The target is a bacterial general stress protein with an FMN-binding split barrel domain.

Target sequence: MRDAEKTVGNMIDKLKTAFIGSIDSEGFPNMKAMLQPRKREGIKTIYLTTNTSSMRVAQYRENNHACIYFCDTRFFRGVMLRGTMEVLTDPASKEMIWQEGDTMYYPEGVTDPDYCVLKFTAISGRFYSNFKSESFAVE

Starting antibody Fv, numbered sequentially along each chain: VH: QVQLQQSGPGLVKPSGTLSLTCAVSGASISKDDVLSWVRQSPGRGLEWIGGILRSGLTNYSPSLKSRVTMSVDQPKNQFSLHLTSVTAADTAVYYCARRGGRLDYWGQGTLVTVSS VL: DIQLTQSPSSLSVSVGDRVTITCRASQAVGYRGAWYQQKPGKAPKLLLYALSRRHSGVPSRFSGSGSGTDFTLTISSLQPEDFATYYCQHAYGLVFFGGGTKVEIK

In silico complex, binder last:
Amino acid sequence: MRDAEKTVGNMIDKLKTAFIGSIDSEGFPNMKAMLQPRKREGIKTIYLTTNTSSMRVAQYRENNHACIYFCDTRFFRGVMLRGTMEVLTDPASKEMIWQEGDTMYYPEGVTDPDYCVLKFTAISGRFYSNFKSESFAVE
Amino acid sequence: QVQLQQSGPGLVKPSGTLSLTCAVSGASISKDDVLSWVRQSPGRGLEWIGGILRSGLTNYSPSLKSRVTMSVDQPKNQFSLHLTSVTAADTAVYYCARRGGRLDYWGQGTLVTVSS
Amino acid sequence: DIQLTQSPSSLSVSVGDRVTITCRASQAVGYRGAWYQQKPGKAPKLLLYALSRRHSGVPSRFSGSGSGTDFTLTISSLQPEDFATYYCQHAYGLVFFGGGTKVEIK
Repeated sequence: MRDAEKTVGNMIDKLKTAFIGSIDSEGFPNMKAMLQPRKREGIKTIYLTTNTSSMRVAQYRENNHACIYFCDTRFFRGVMLRGTMEVLTDPASKEMIWQEGDTMYYPEGVTDPDYCVLKFTAISGRFYSNFKSESFAVE
Repeated sequence: QVQLQQSGPGLVKPSGTLSLTCAVSGASISKDDVLSWVRQSPGRGLEWIGGILRSGLTNYSPSLKSRVTMSVDQPKNQFSLHLTSVTAADTAVYYCARRGGRLDYWGQGTLVTVSS
Repeated sequence: DIQLTQSPSSLSVSVGDRVTITCRASQAVGYRGAWYQQKPGKAPKLLLYALSRRHSGVPSRFSGSGSGTDFTLTISSLQPEDFATYYCQHAYGLVFFGGGTKVEIK
């Protein structure tokens, strides 16, 4: 990747859907569509919201191996980032990515026990475009 | 102490528009308040109509969405409900309430009858 | 859309009785269960939220629990002022109520 930080970062910022991968207790991959990430630090760290009670959270607590995929269907390109997922429930993390409309889904507000943060940390990725692909490391 | 006071006509003709206003006293409407309307009838019990944030962001009941408009008037510390094309099935006691998923303050209720 | 089924729809009880009302949702509710009390001619009043948290001023005889698709309201020792109709609620973007449980004091 000539400039993975700019290319992948731009895709994360513009695409409305992210797809996350997890491993279930039988060792099979699971996948779920997610809303656009709430925050990123480069392409190394990506923050999403989810329900603490969700199947994804239970899976990541047992096996933190994860991926996140972004797909641009208009130009037939995509990127997969491979890494680990951490479930965060501390007040600082939850306040960091809380958004106004969330109160319609989390009636207790930012302290709602079913509101949690997923912190994805990328190790490597693979970019797909024009029927070609390229692997890259994430530092 | 926070109080919600409802106003609006109690009689509406079929095919007309039901319009209600809820005035909030004792505190300003905050950005985190979900301002809600709920109705109650013998045939359907309690039915949530919708919720609105101070910013104007709304969620409406799917069954009513095509006929419902809600608004917030921040200077007057009020929020309103408009329900169009009413029929006898819309006859109910209408309540305003605060905090959508945890309705801790309620208005006094307004019986709205749809009749010719 | 989530469906909430309350049971029983009514019950006749004596002062001092333990009362349990159950709400069953068609999908898991997480912590998003609430309970309301309504007396004739009055607006509903919040009792419990987040399955088990008492709203300010609610007596300790009211308690709640739940997991998965089921959550309950318990009145440990019914008082004369507890005659009312009780409604469960779930909220997640949209808001749904149960059909109600009328508690009559025998």

All structures and binding effects here are computed predictions, not laboratory measurements.

Design 1 changes Y to L at VL position 92, where tyrosine hydrogen-bonds to target N51 and rests against N51 and Y105. Does this damage the interface?

Prediction: Yes, binding likely suffers, and the starting design remains the current lead. No reliable pose emerges, but leucine presumably cannot replace the ring and its hydroxyl.

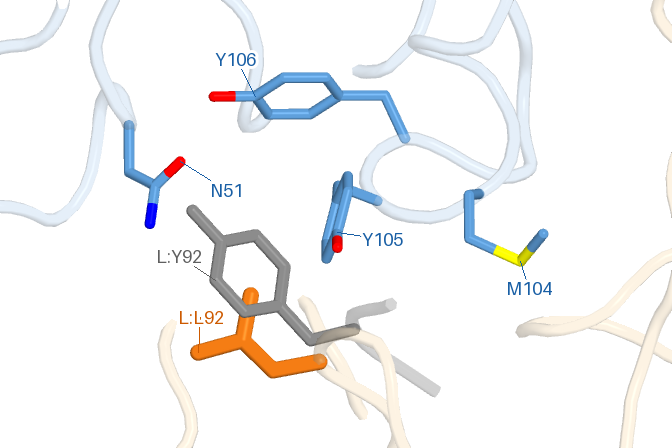
VL Y to L at position 92, with the old side chain gray, the new one orange, and target N51, M104, Y105 and Y106 blue. The close-ups each come from a single predicted structure, whose polar contacts are dashed; the text goes by what most predictions agree on, which may be fewer bonds.

Design 2 changes VH D to E at position 32, L to F at 53 and R to Q at 102, plus VL Y to D at 92. The originals respectively graze target T103, contact E100 and M104, salt-bridge E108, and engage N51 and Y105. Is this an improvement?

Prediction: No, a large regression, with no trustworthy pose. Losing both the salt bridge and the tyrosine could explain it, though no edit is isolated.

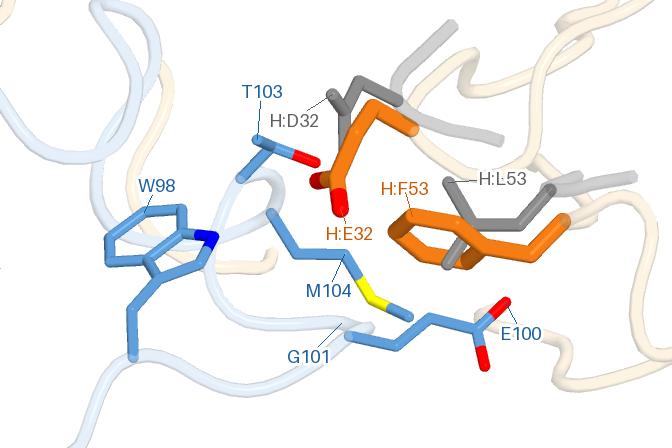
VH L to F at position 53 and D to E at 32, with target W98, E100, G101, T103 and M104.

Design 3 changes VH L to T at position 53, plus VL Y to W at 31, A to V at 91 and G to L at 93. The originals respectively contact target E100 and M104, touch P113 and D114, graze P107, and hydrogen-bond to M104 backbone to backbone. Does predicted binding strengthen?

Prediction: No, it roughly matches the current lead, which stays. Threonine hydrogen-bonds to target E100, tryptophan keeps tyrosine's partners, valine meets P107, and leucine trades the backbone bond for contact with Y105. Gains and losses may cancel.

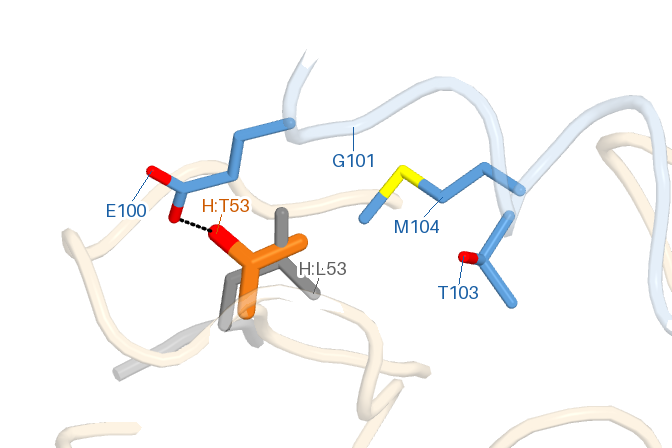
VH L to T at position 53, with target E100, G101, T103 and M104.

Design 4 changes D to K at VH position 32, which only brushes target T103. Does this harm the interface?

Prediction: No, binding likely holds, and the current lead is unchanged. Lysine also just brushes T103, suggesting that charge matters little at this peripheral position.

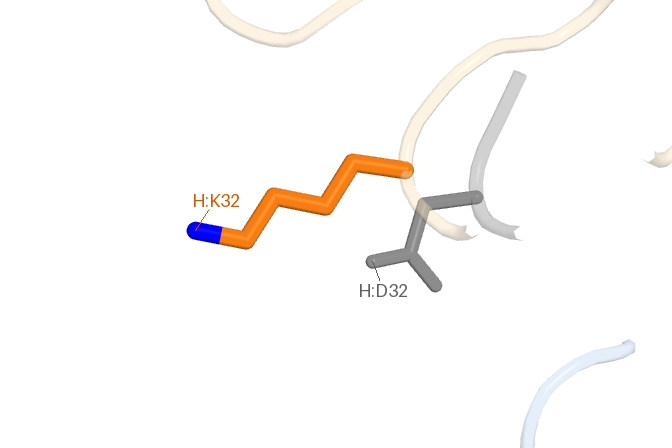
VH D to K at position 32, with no target residue near enough to draw.

Design 5 changes R to K at VL position 32. Arginine hydrogen-bonds to target N51 and the Y105 backbone, lies against Y106 and D114, and salt-bridges D114. Does predicted binding improve?

Prediction: Yes, and this becomes the current lead. Lysine keeps only the backbone bond and the salt bridge. A slimmer cation may fit better, but the contacts alone do not explain the gain.

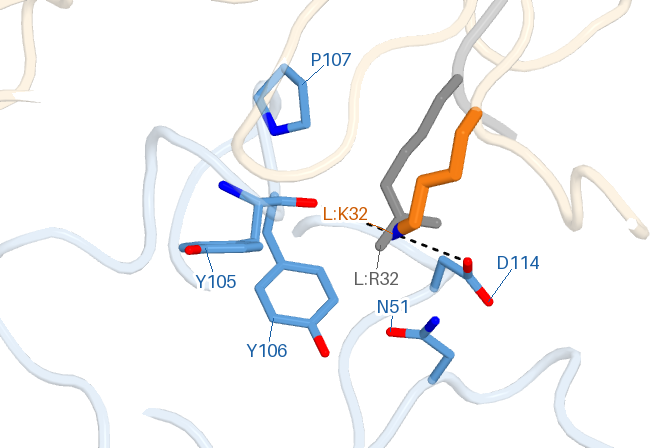
VL R to K at position 32, with target N51, Y105, Y106, P107 and D114.

Design 6 changes VL Y to F at position 31 and G to T at 93. The tyrosine now touches target S53 and D114, while glycine bonds to the M104 backbone. Is stronger binding expected?

Prediction: No, binding weakens greatly, and the pose is uncertain. Branched threonine may distort a backbone shape that glycine adopts easily.

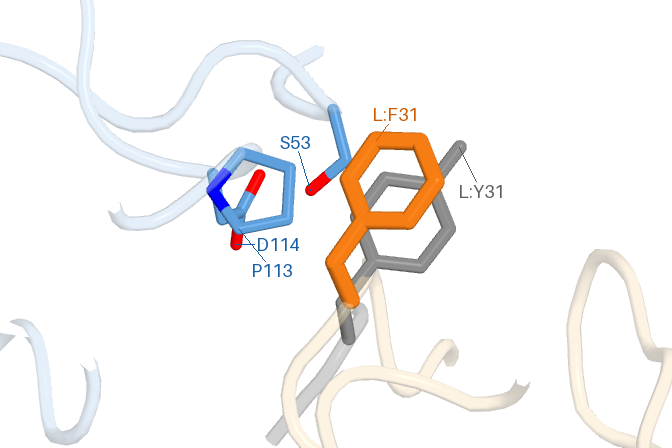
VL Y to F at position 31, with target S53, P113 and D114.

Design 7 changes VL K to R at position 32 and Y to F at 92. Lysine engages target Y105 and D114, and tyrosine rests on N51 and Y105. Does the pair damage the interface?

Prediction: Yes, binding likely suffers. Arginine regains its earlier contacts, while phenylalanine touches target Y105 and Y106 but leaves N51. Undoing the favorable lysine edit may suffice to explain the loss.

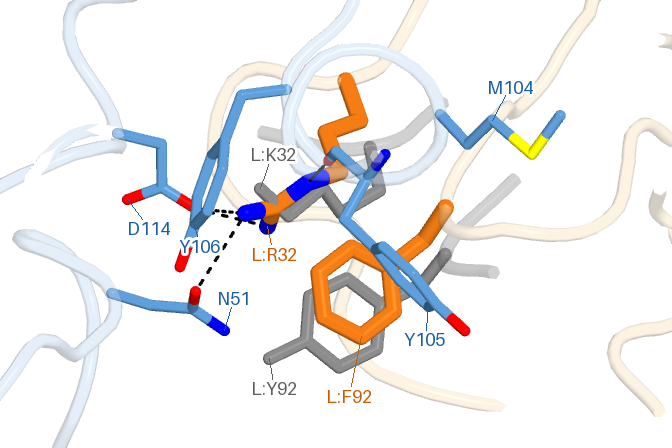
VL K to R at position 32 and Y to F at 92, with target N51, M104, Y105, Y106 and D114.

Design 8 changes only Y to F at VL position 31, beside target S53 and D114. Is this an improvement?

Prediction: No, binding is about the same, and the current lead stays. Phenylalanine contacts target P113 and D114, so the hydroxyl seems dispensable. This implicates VL T93 in design 6's decline.

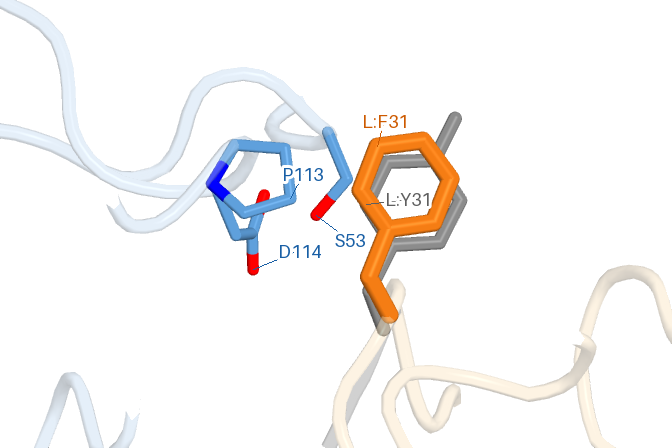
VL Y to F at position 31, with target S53, P113 and D114.

Design 9 changes VH L to M at position 53 and VL G to A at 93. Leucine presses on target M104, and glycine bonds to its backbone. Does modelled binding strengthen?

Prediction: No, it weakens. Methionine touches target G101 and M104, and alanine meets Y105. The backbone bond disappears, as do a hydrogen bond to target E100 and a salt bridge to E108. These polar losses probably outweigh the added packing, though either edit could be responsible.

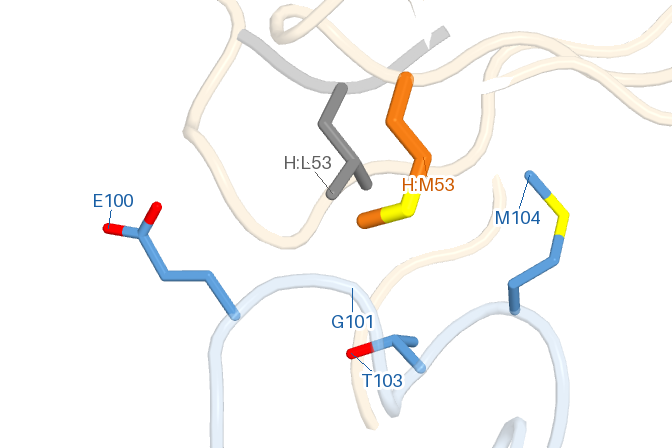
VH L to M at position 53, with target E100, G101, T103 and M104.

Design 10 changes L to G at VH position 53, which sits against target M104. Does this harm the interface?

Prediction: Yes, binding likely suffers. Glycine scarcely reaches target E100 and M104. Despite new hydrogen bonds elsewhere, the nonpolar methionine apparently needs more cover.

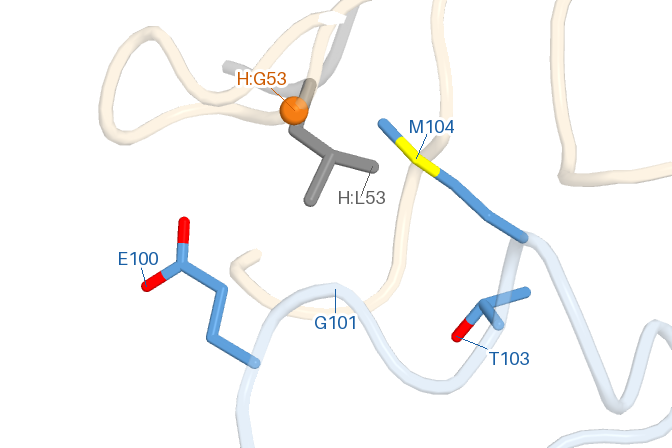
VH L to G at position 53, with target E100, G101, T103 and M104.

Design 11 changes VH D to K at position 32, V to I at 34 and S to N at 55, plus VL Y to L at 31. The originals respectively make a backbone hydrogen bond with target T103, contact T103 and M104, hydrogen-bond to E100, and touch S53 and D114. Does predicted binding improve?

Prediction: Yes, and this becomes the current lead. Lysine grazes target T103, isoleucine additionally reaches P107, asparagine rests on E100, and leucine touches D114. VH R99 takes over the salt bridge to target E108 from VH R102. Broader nonpolar packing may help, but credit cannot go to one edit.

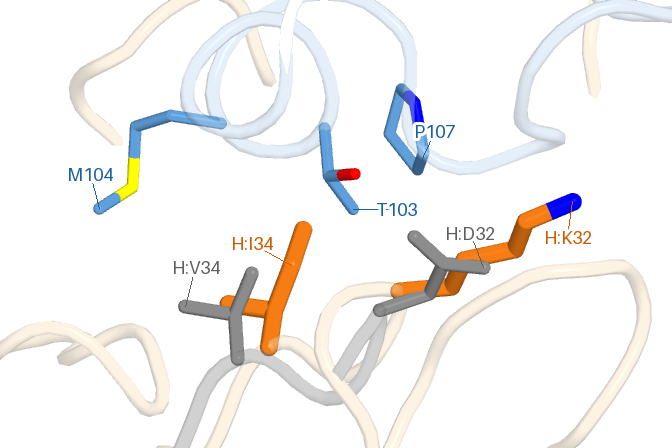
VH V to I at position 34 and D to K at 32, with target T103, M104 and P107.

Design 12 changes VH R to Y at position 54 and G to H at 100. The originals only skim target E100 and P107, respectively. Is stronger binding expected?

Prediction: Yes, and both edits enter the current lead. Tyrosine lies against target E100 and hydrogen-bonds to it, while histidine makes no consistent target contact. VH R99 moves onto target P107, and VH R102 regains target E108. Either tyrosine's direct contact or loop reshaping by histidine could contribute.

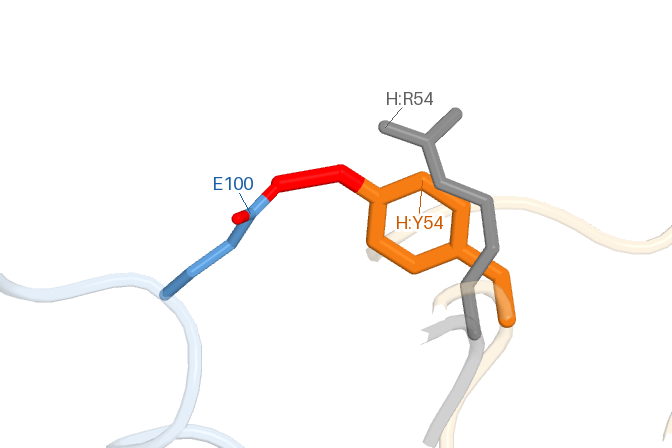
VH R to Y at position 54, with target E100.

Design 13 changes G to E at VL position 93, the backbone partner of target M104. Does this damage the interface?

Prediction: Yes, binding likely suffers. Glutamate loses that bond and merely grazes target Y105, while VL Y92 loses target N51. The added side chain probably displaces the loop.

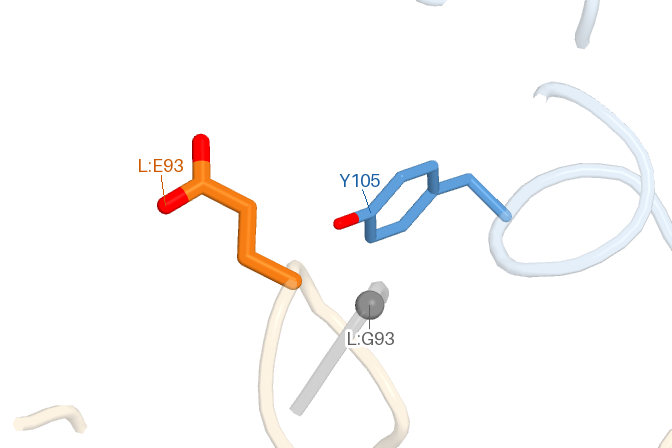
VL G to E at position 93, with target Y105 and the old binder overlaid on the new pose.

Design 14 changes VH N to K at position 55 and R to L at 99, plus VL R to H at 53 and Y to L at 92. The originals respectively hydrogen-bond to target E100, contact P107, salt-bridge E108, and engage N51 and Y105. Is this an improvement?

Prediction: No, a large regression, without a dependable pose. VL L92 is already unfavorable alone in design 1, and removing other polar partners may compound the loss.

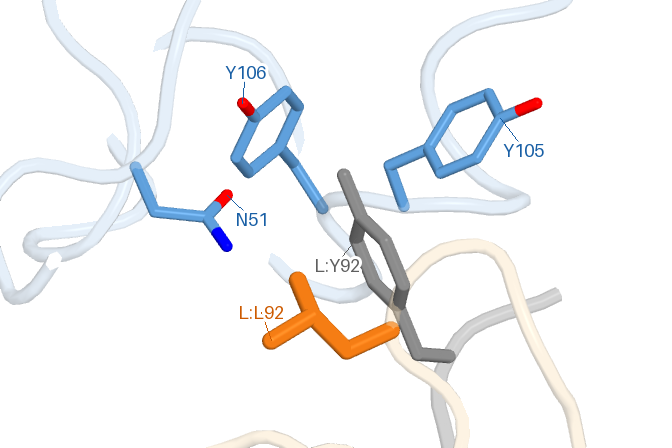
VL Y to L at position 92, with target N51, Y105 and Y106.

The best overall is design 12, which also carries the edits of designs 5 and 11 and is predicted to bind far better than the start.

Final sequence: VH: QVQLQQSGPGLVKPSGTLSLTCAVSGASISKKDILSWVRQSPGRGLEWIGGILYNGLTNYSPSLKSRVTMSVDQPKNQFSLHLTSVTAADTAVYYCARRHGRLDYWGQGTLVTVSS VL: DIQLTQSPSSLSVSVGDRVTITCRASQAVGLKGAWYQQKPGKAPKLLLYALSRRHSGVPSRFSGSGSGTDFTLTISSLQPEDFATYYCQHAYGLVFFGGGTKVEIK

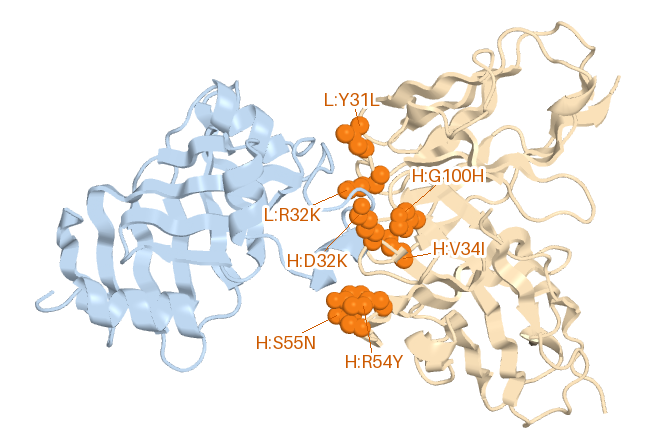
The final complex, with the target pale blue, the binder pale orange, and side chains that differ from the start as orange spheres.

The predictions favor nonpolar cover for target T103 and M104 from VH I34 and L53, and hydrogen-bond donors for target E100 at VH Y54 and N55. They favor cations facing the other acidic residues: VH R102 and VL R53 for target E108, and VL K32, in preference to arginine, for target D114. VL Y92 supplies a ring and hydroxyl beside target N51 and Y105, while VL G93 pairs with the target's M104 backbone.

VH position 32 and VL position 31 appear tolerant. The edits to avoid are glycine at VH 53, nonaromatic residues at VL 92, and side chains at VL 93, where only leucine, accompanied by other edits, breaks even.